Mutating a minibinder against an Aminobacterium cofactor biosynthesis protein

The target is the dinitrogenase iron-molybdenum cofactor biosynthesis protein from Aminobacterium, or possibly one domain of it.

Target sequence: MKIAIAKNGDTVSEHFGHVEEFLVVHVENQKEVERKIYATPKGEHVPGAMPQWIATLGADVVITGGIGGRASAMLRAQGIDVLCVKPMSIELTIEAFLNQNLEVLSDQCSHDHSSL

Starting binder sequence: SLKEERELEKAVAKIVKALKKAVKDPKKYSRVERMIVRAARRFGLRRVKIALIYALAADESLSDRDFQKAVRIVEDIIKKLQ

Structure prediction before any mutation:
Amino acid sequence: MKIAIAKNGDTVSEHFGHVEEFLVVHVENQKEVERKIYATPKGEHVPGAMPQWIATLGADVVITGGIGGRASAMLRAQGIDVLCVKPMSIELTIEAFLNQNLEVLSDQCSHDHSSL
Amino acid sequence: SLKEERELEKAVAKIVKALKKAVKDPKKYSRVERMIVRAARRFGLRRVKIALIYALAADESLSDRDFQKAVRIVEDIIKKLQ
């Protein structure tokens, strides 16, 4: 499976729609086998551009500290799970995910951030 | 094909218009369902679902509350068709 993590330096970003980088981690048998950093598309994003771009990366899961309801619905429509988490170290987030200990904040997936 | 894509966009636009009425009037739900069924038969269920959610998300005339209601209507209908 592939997980796409909204990256703000070394921490999980609170702003899915405005993040400049995603870390994509390929997971096999609960182990990381590969990772790659992707720069988000440049320029002003139209509604749906970020969710659509994430889908082209083959992500099965998105991890973010915050996401607007419209972006979240678009990701889920494409079969991509959205995990809202406390903004913390990306490495600790990956470790928690792999150990099945990641705390998901369900109310974060419906945050009223500006629509995409 | 570009022709098929334009026809999907036209069908989706009509369904979005009907959804905007249905969020305010439950009596309109059955018409929305029939339109989604017809579009799904022609273009595929997954393709219609994605196009509808994206068109609703891009519609600035929808409040966030009405957007969420419209998405629930679409998801309920899609669940019935699976």
């Amino acid at each position: 499976m592939k997980i796409a993590i909204a990256k703000n330096g070394d921490t999980v970003s609170e702003h899915f729609g405005h993040v400049e980088e995603f870390l994509v981690v390929h997971v096999e048998n609960q182990k990381e086998v590969e990772r790659k950093i992707y720069a988000t598309p440049k320029g002003e994003h139209v509604p749906g551009a970020m969710p659509q771009w994430i889908a082209t990366l083959g992500a099965d899961v998105v991890i973010t500290g915050g996401i607007g309801g419209r972006a979240s619905a678009m990701l889920r429509a494409q079969g991509i799970d959205v995990l809202c988490v406390k903004p913390m170290s990306i490495e600790l987030t990956i470790e928690a995910f792999l150990n099945q200990n990641l705390e998901v904040l369900s109310d974060q997936c419906s945050h009223d951030h500006s629509s995409l | 094909s570009l022709k098929e894509e334009r026809e999907l966009e036209k069908a989706v636009a009509k369904i979005v218009k009907a959804l905007k009425k249905a969020v305010k009037d439950p009596k309109k739900y059955s018409r929305v369902e029939r339109m989604i069924v017809r579009a799904a038969r022609r273009f595929g269920l997954r393709r219609v679902k994605i196009a509808l959610i994206y068109a609703l998300a891009a519609d600035e005339s929808l409040s966030d509350r009405d957007f969420q209601k419209a998405v629930r209507i679409v998801e309920d209908i899609i669940k019935k068709l699976q």

Nothing here was tested at the bench: all structures and effects on binding are computed predictions.

1. The first candidate mutates the starting binder, our initial working design. Glu75, in its fourth helix, has no lasting contact with the target. What would you expect E75Y to do to binding? Prediction: probably strengthen it. Tyr75 grazes target Ala73, Arg76 and Ala77, and binder Lys49 gains a hydrogen bond to the backbone of Ala77. The ring may help cover the edge of the interface. E75Y joins the working design.

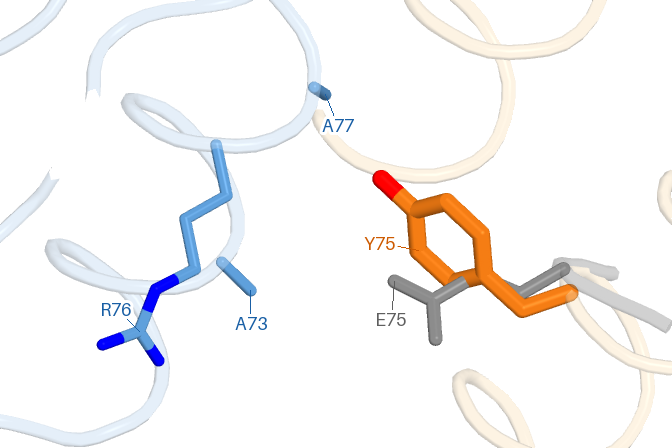
E75Y near target Ala73, Arg76 and Ala77, with the old side chain gray, the new one orange and target residues blue. Each close-up shows one of several predicted models, with close polar atoms joined by dashes; the text follows the consensus of the predictions, so the two can differ.

2. Binder Asp64, in helix 4, forms a salt bridge with target Arg70. Does the D64H candidate retain less affinity than the working design? Prediction: yes, it retains less. His64 makes no stable contact with the target, and a mostly neutral ring is presumably a poor substitute for a negative charge beside arginine. Asp64 stays.

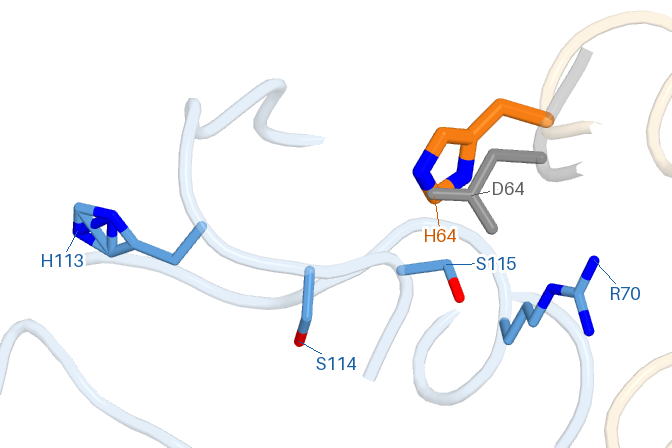
D64H with target Arg70, His113, Ser114 and Ser115.

3. Binder Tyr75 lightly touches target Ala73, Arg76 and Ala77. Can Y75M be regarded as beneficial for engaging the target? Prediction: no, it is detrimental. Met75 does not maintain those contacts, which suggests that the broad ring offers something a flexible hydrophobic chain cannot. Tyr75 stays.

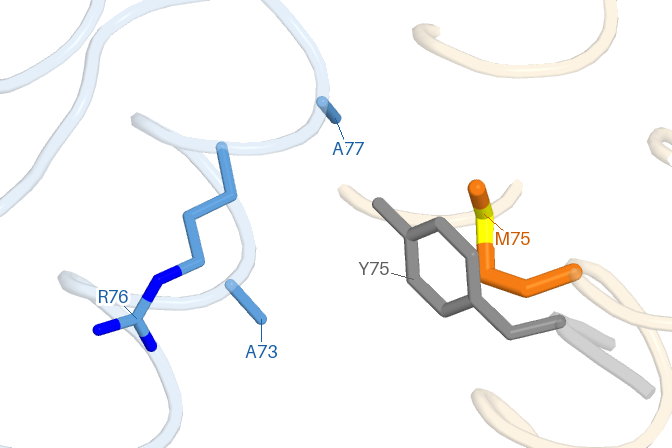
Y75M with target Ala73, Arg76 and Ala77.

4. Binder Ala57, in helix 3, rests against target Arg70 and Met74. Its backbone hydrogen-bonds to Arg70, as does that of Asp59 in the binder's following loop. Is A57L together with D59S deleterious to binding? Prediction: yes, severely. The candidate cannot be placed reliably on the target. Leucine may crowd the interface or serine may unsettle the loop, but this pair cannot tell us which. Both are dropped.

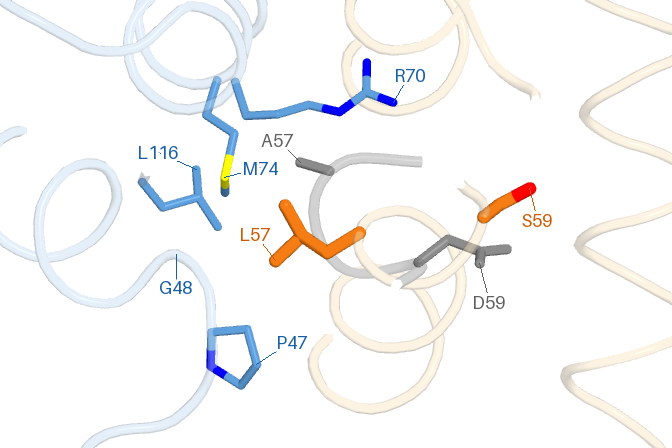
A57L and D59S with target Pro47, Gly48, Arg70, Met74 and Leu116.

5. In binder helix 3, Lys49 lies against target Ala77 and hydrogen-bonds to its backbone, while Ile53 contacts target Ala73, Met74 and Ala77. What should K49L with I53V do to binding, if anything? Prediction: probably strengthen it. Leu49 loses the hydrogen bond and only skims Ala77, and Val53 keeps the same partners as isoleucine. The contacts do not explain the gain, and neither mutation can be credited alone. Both enter the working design.

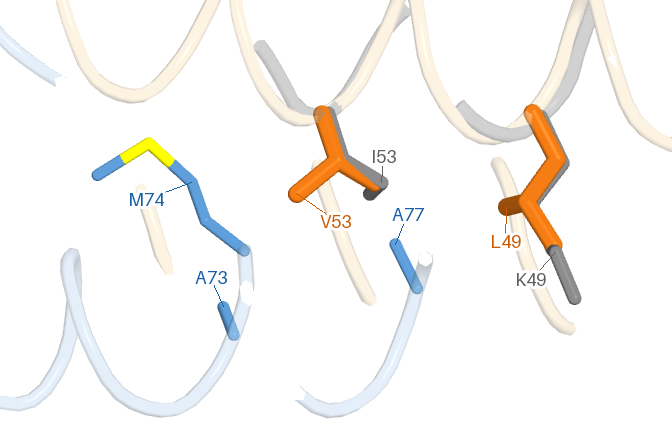
I53V and K49L with target Ala73, Met74 and Ala77.

6. Binder Tyr54, in helix 3, sits against target Gly48, Met74 and Gln78, and hydrogen-bonds to Gln78 and the backbone of target Gln52. Does the Y54I candidate hold less affinity than the working design? Prediction: yes, far less. Ile54 contacts only Gln52. A short, branched side chain probably cannot fill the space that the flat ring occupies. Tyr54 is kept.

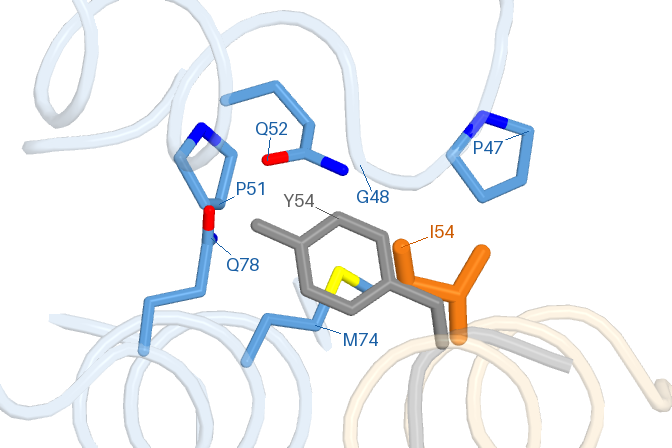
Y54I with target Pro47, Gly48, Pro51, Gln52, Met74 and Gln78.

7. Binder Ala57 touches target Met74 and makes its backbone hydrogen bond to target Arg70, while Gln68, in binder helix 4, brushes target Gly69. Would A57T with Q68L benefit binding? Prediction: no, the pair is highly detrimental. No dependable bound arrangement emerges. Threonine branches close to the backbone and may fit this helical site badly, although Q68L could also be responsible. Neither is kept.

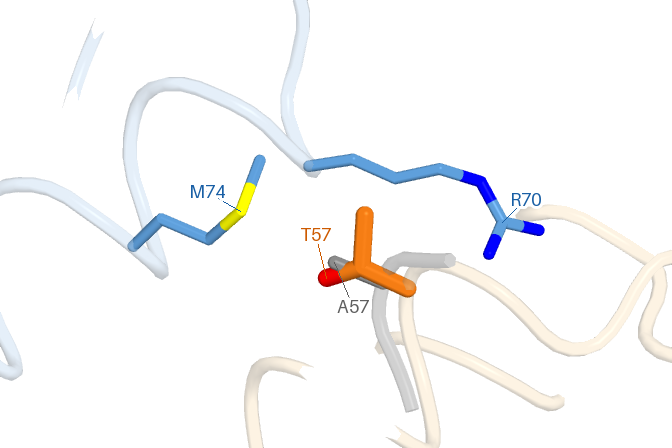
A57T with target Arg70 and Met74.

8. Binder Leu56, in helix 3, has only a glancing contact with target Arg70. Is L56N deleterious to binding? Prediction: yes, it is deleterious. Asn56 makes the same faint contact, so the interface gives no clear explanation. Asparagine favors helices less than leucine does and may weaken the binder's own structure. Leu56 stays.

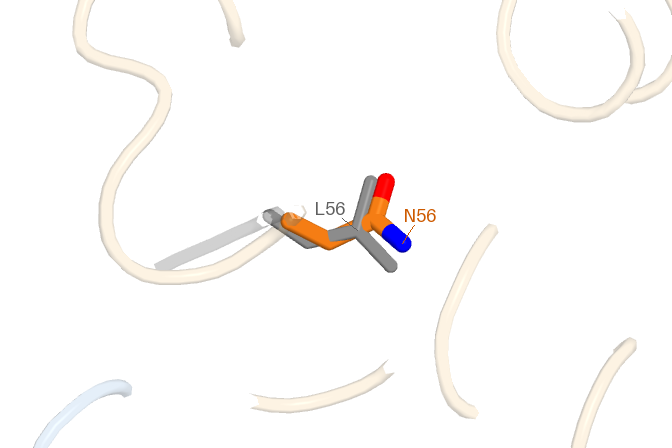
L56N, with no target residue near enough to be drawn.

9. Return to binder Ala57, which lies against target Met74 with its backbone bonded to target Arg70. What would you expect from A57L alone? Prediction: probably much weaker binding. As in candidate 4, the binder's position on the target becomes uncertain, so leucine is enough to cause this without D59S. Alanine probably permits a close approach that leucine obstructs, and it is retained.

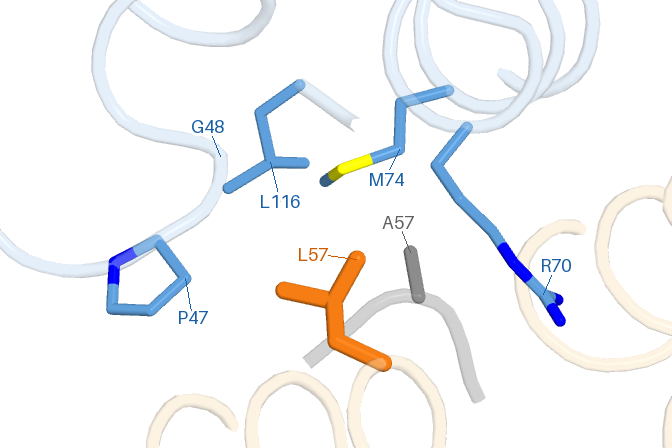
A57L with target Pro47, Gly48, Arg70, Met74 and Leu116.

10. The same binder alanine, beside target Met74 and Arg70, now becomes tryptophan. Does the A57W candidate retain less affinity than the working design? Prediction: yes, it retains less, though the loss is smaller than with leucine. Trp57 keeps the backbone bond and contacts target Pro47, Gly48, Arg70, Ala71 and Met74, but the binder shifts. Binder Phe67 gains contact with target Met74, Tyr54 with Pro47, and Asp64 with Gly69. Meanwhile binder Ile50 leaves target Gln78, and Val53 leaves Ala73 and Ala77. The ring seems to find room only by displacing helix 3, and its new contacts do not repay that cost. Ala57 stays.

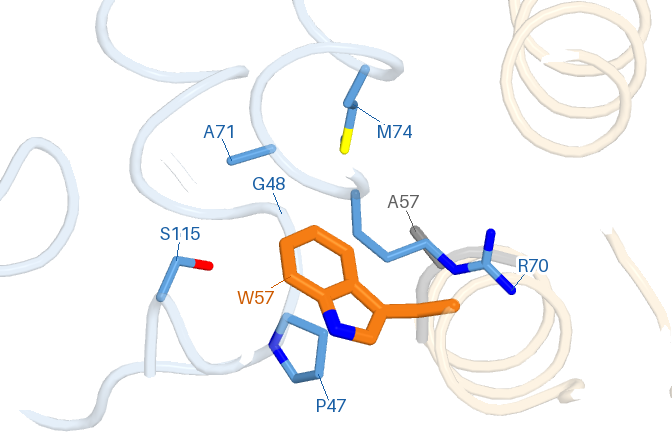
A57W with target Pro47, Gly48, Arg70, Ala71, Met74 and Ser115.

11. Binder Phe67, in helix 4, leans on target Arg70 and Ala73. Can F67E be considered beneficial for engaging the target? Prediction: no, it is very detrimental. The candidate has no trustworthy placement on the target. Glutamate might in principle pair with arginine, but this site appears to need a nonpolar surface against Ala73 and the stem of Arg70. Phe67 stays.

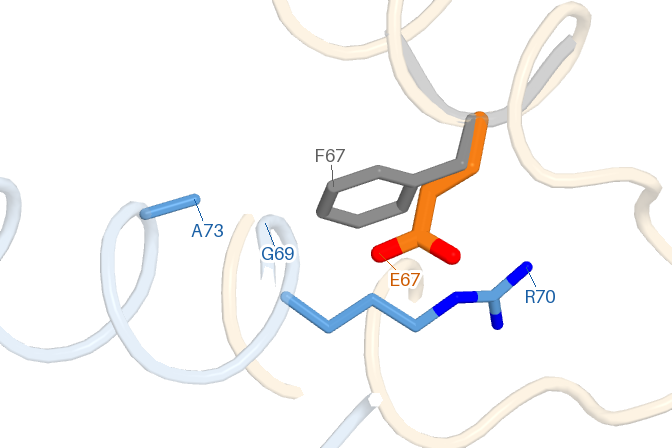
F67E, overlaid on the earlier design's pose, with target Gly69, Arg70 and Ala73.

12. Binder Tyr54 contacts target Gly48, Met74 and Gln78, with hydrogen bonds to Gln78 and the backbone of target Gln52. Is Y54F deleterious to binding? Prediction: no, it is advantageous. Phe54 gives up the hydrogen bonds but still lies against Gly48, Met74 and Gln78. Taken with Y54I, this suggests that the ring is what matters; the hydroxyl's bonds may not offset the cost of removing it from water. Y54F joins the working design.

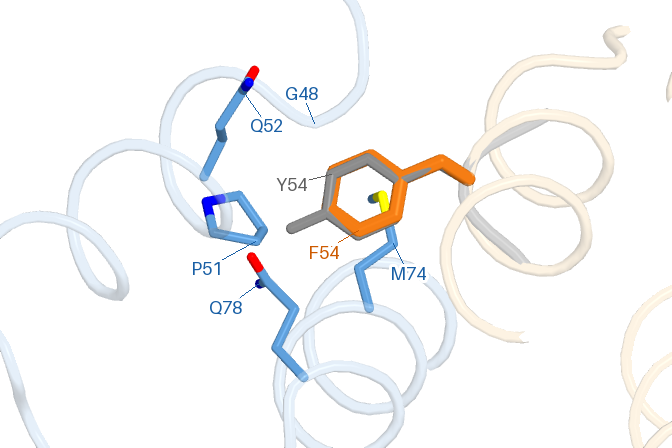
Y54F with target Gly48, Pro51, Gln52, Met74 and Gln78.

13. Binder Ser30, in helix 2, makes no sustained target contact, while binder Val53 meets target Ala73, Met74 and Ala77. What would S30K with V53I do to binding, if anything? Prediction: probably nothing. Lys30 also stays clear of the target, and Ile53 has the same partners as valine. Unless the mutations offset each other, either branched side chain suits position 53. The working design is unchanged.

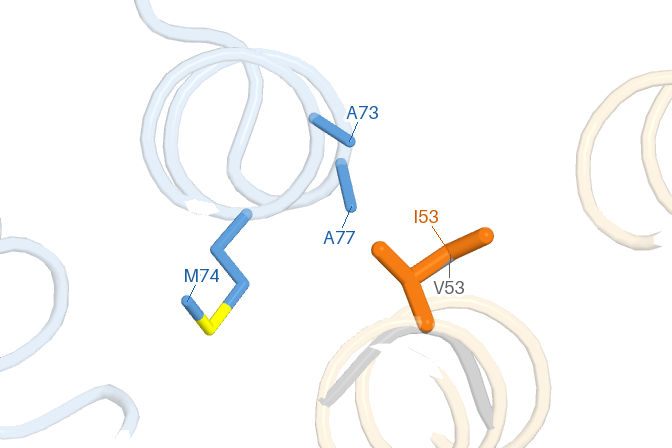
V53I with target Ala73, Met74 and Ala77.

14. Binder Ala58, in helix 3, touches target Pro47, and Ser63, in the binder's adjoining loop, just reaches target Arg70. Does a candidate with A58S and S63T retain less affinity than the working design? Prediction: no, it retains about the same. Ser58 and Thr63 reproduce the old contacts, so these sites seem to tolerate modest changes. Neither is carried forward.

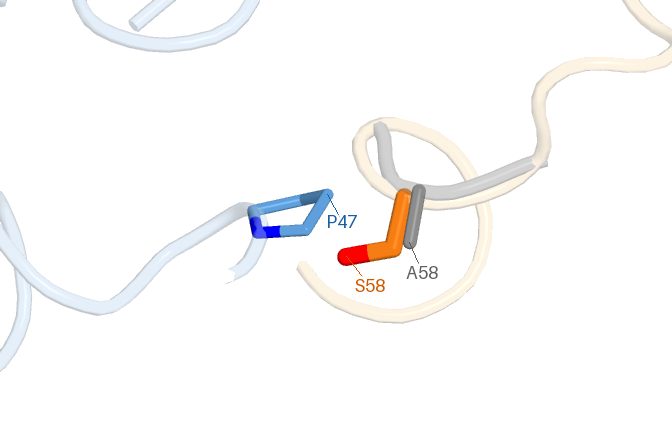
A58S with target Pro47.

15. Binder Ile50, in helix 3, sits against target Ala77 and Gln78. Is I50M beneficial for engaging the target? Prediction: no, it is detrimental. Met50 keeps Gln78 but loses Ala77, although binder Phe54 gains contact with target Gln52. The compact branch of isoleucine probably fits here better than a long, flexible chain. Ile50 stays.

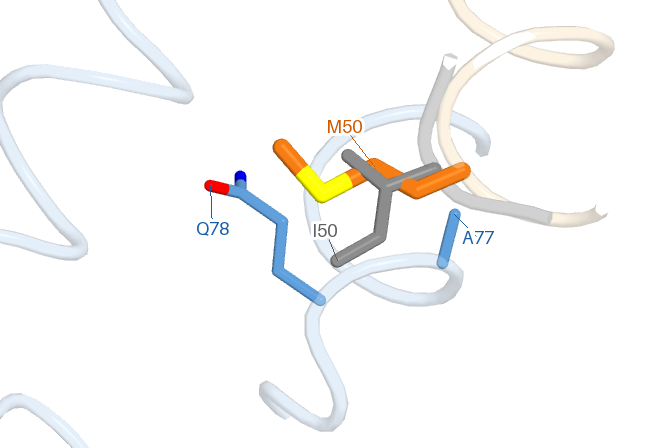
I50M with target Ala77 and Gln78.

16. Consider again the salt bridge from binder Asp64 to target Arg70. Is D64Q deleterious to binding? Prediction: yes, it is deleterious. Gln64 makes only faint contact with target Gly69, Arg70 and Asp112. As with histidine, the likely reason is the missing negative charge, for which polarity alone does not compensate. Asp64 stays.

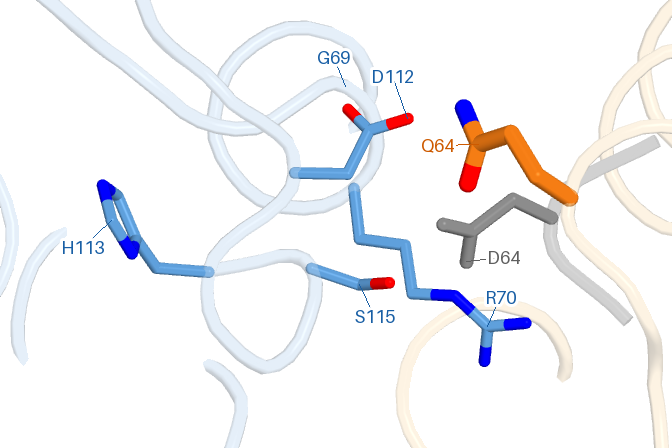
D64Q with target Gly69, Arg70, Asp112, His113 and Ser115.

17. Binder Arg46, in helix 3, hydrogen-bonds to the backbone of target Gln78. What would you expect R46L to do to binding? Prediction: probably weaken it greatly. Leu46 has no persistent target contact. It is shorter than arginine and has no side-chain hydrogen-bond donor, so the mutation may release an anchor at this end of the interface. Arg46 stays.

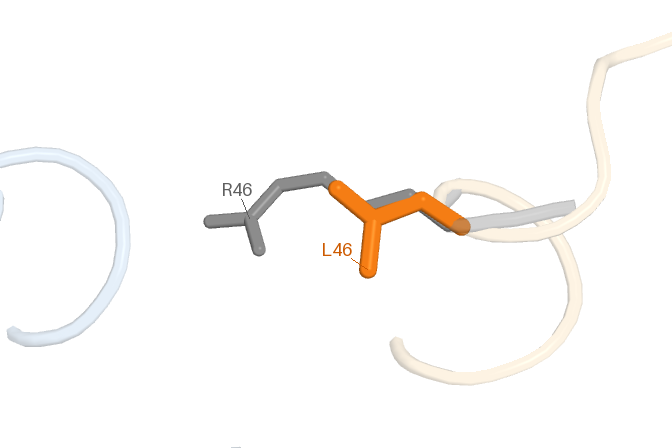
R46L, with the old binder overlaid on the new pose and no target residue close enough to be drawn.

18. Binder Leu62, in the loop before helix 4, hydrogen-bonds through its backbone to target Arg70, the salt-bridge partner of binder Asp64. Does a candidate with L62N and D64F retain less affinity than the working design? Prediction: yes, far less. Asn62 keeps the backbone bond, and Phe64 rests against target Gly69, Arg70 and Asp112. However, the salt bridge disappears, as does the backbone bond from binder Asp59 to Arg70. This thinner polar network probably explains the loss, though the blame cannot be divided between the mutations. Both are dropped.

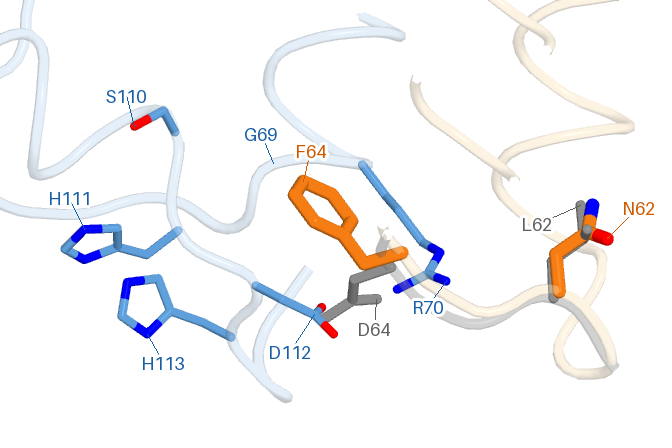
D64F and L62N with target Gly69, Arg70, Ser110, His111, Asp112 and His113.

The best design overall is candidate 12, which carries K49L, I53V, Y54F and E75Y. It is predicted to bind far better than the starting binder, and its interface is modelled with confidence.

Final binder sequence: SLKEERELEKAVAKIVKALKKAVKDPKKYSRVERMIVRAARRFGLRRVLIALVFALAADESLSDRDFQKAVRIVYDIIKKLQ

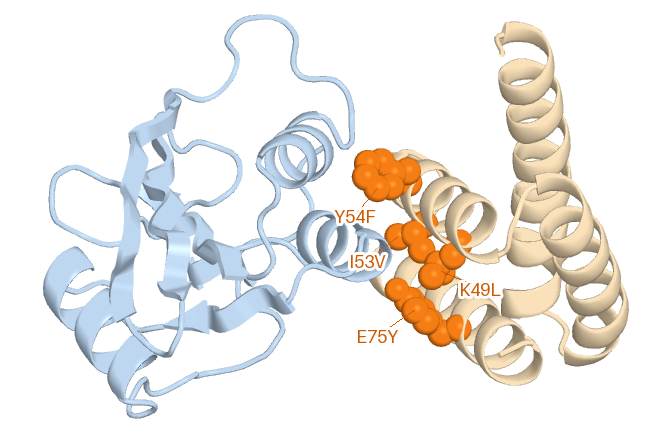
The final complex, with the target pale blue, the binder pale orange and side chains that differ from the start as orange spheres.

For this target, the predictions favor a binder that surrounds Arg70 with polar partners: a negative charge at binder position 64, and backbone hydrogen bonds from positions 57, 59 and 62. At the other end of the site, they favor binder Arg46 reaching the backbone of target Gln78.

Between these anchors, the target surface around Ala73, Met74 and Ala77 is predicted to prefer closely fitting nonpolar side chains. The binder does best with isoleucine at 50, valine or isoleucine at 53, phenylalanine at 54 and 67, and alanine at 57. Tyrosine is favored at peripheral position 75 and leucine at 56, while small residues at 58 and 63 appear to allow some variation.

The predictions argue against enlarging binder Ala57, removing the charge at 64, putting glutamate in place of Phe67, losing the ring at 54 or replacing Arg46 with leucine. They also caution against chasing contacts for their own sake: Trp57 adds contacts yet lowers predicted binding, while Phe54 sheds hydrogen bonds and improves it.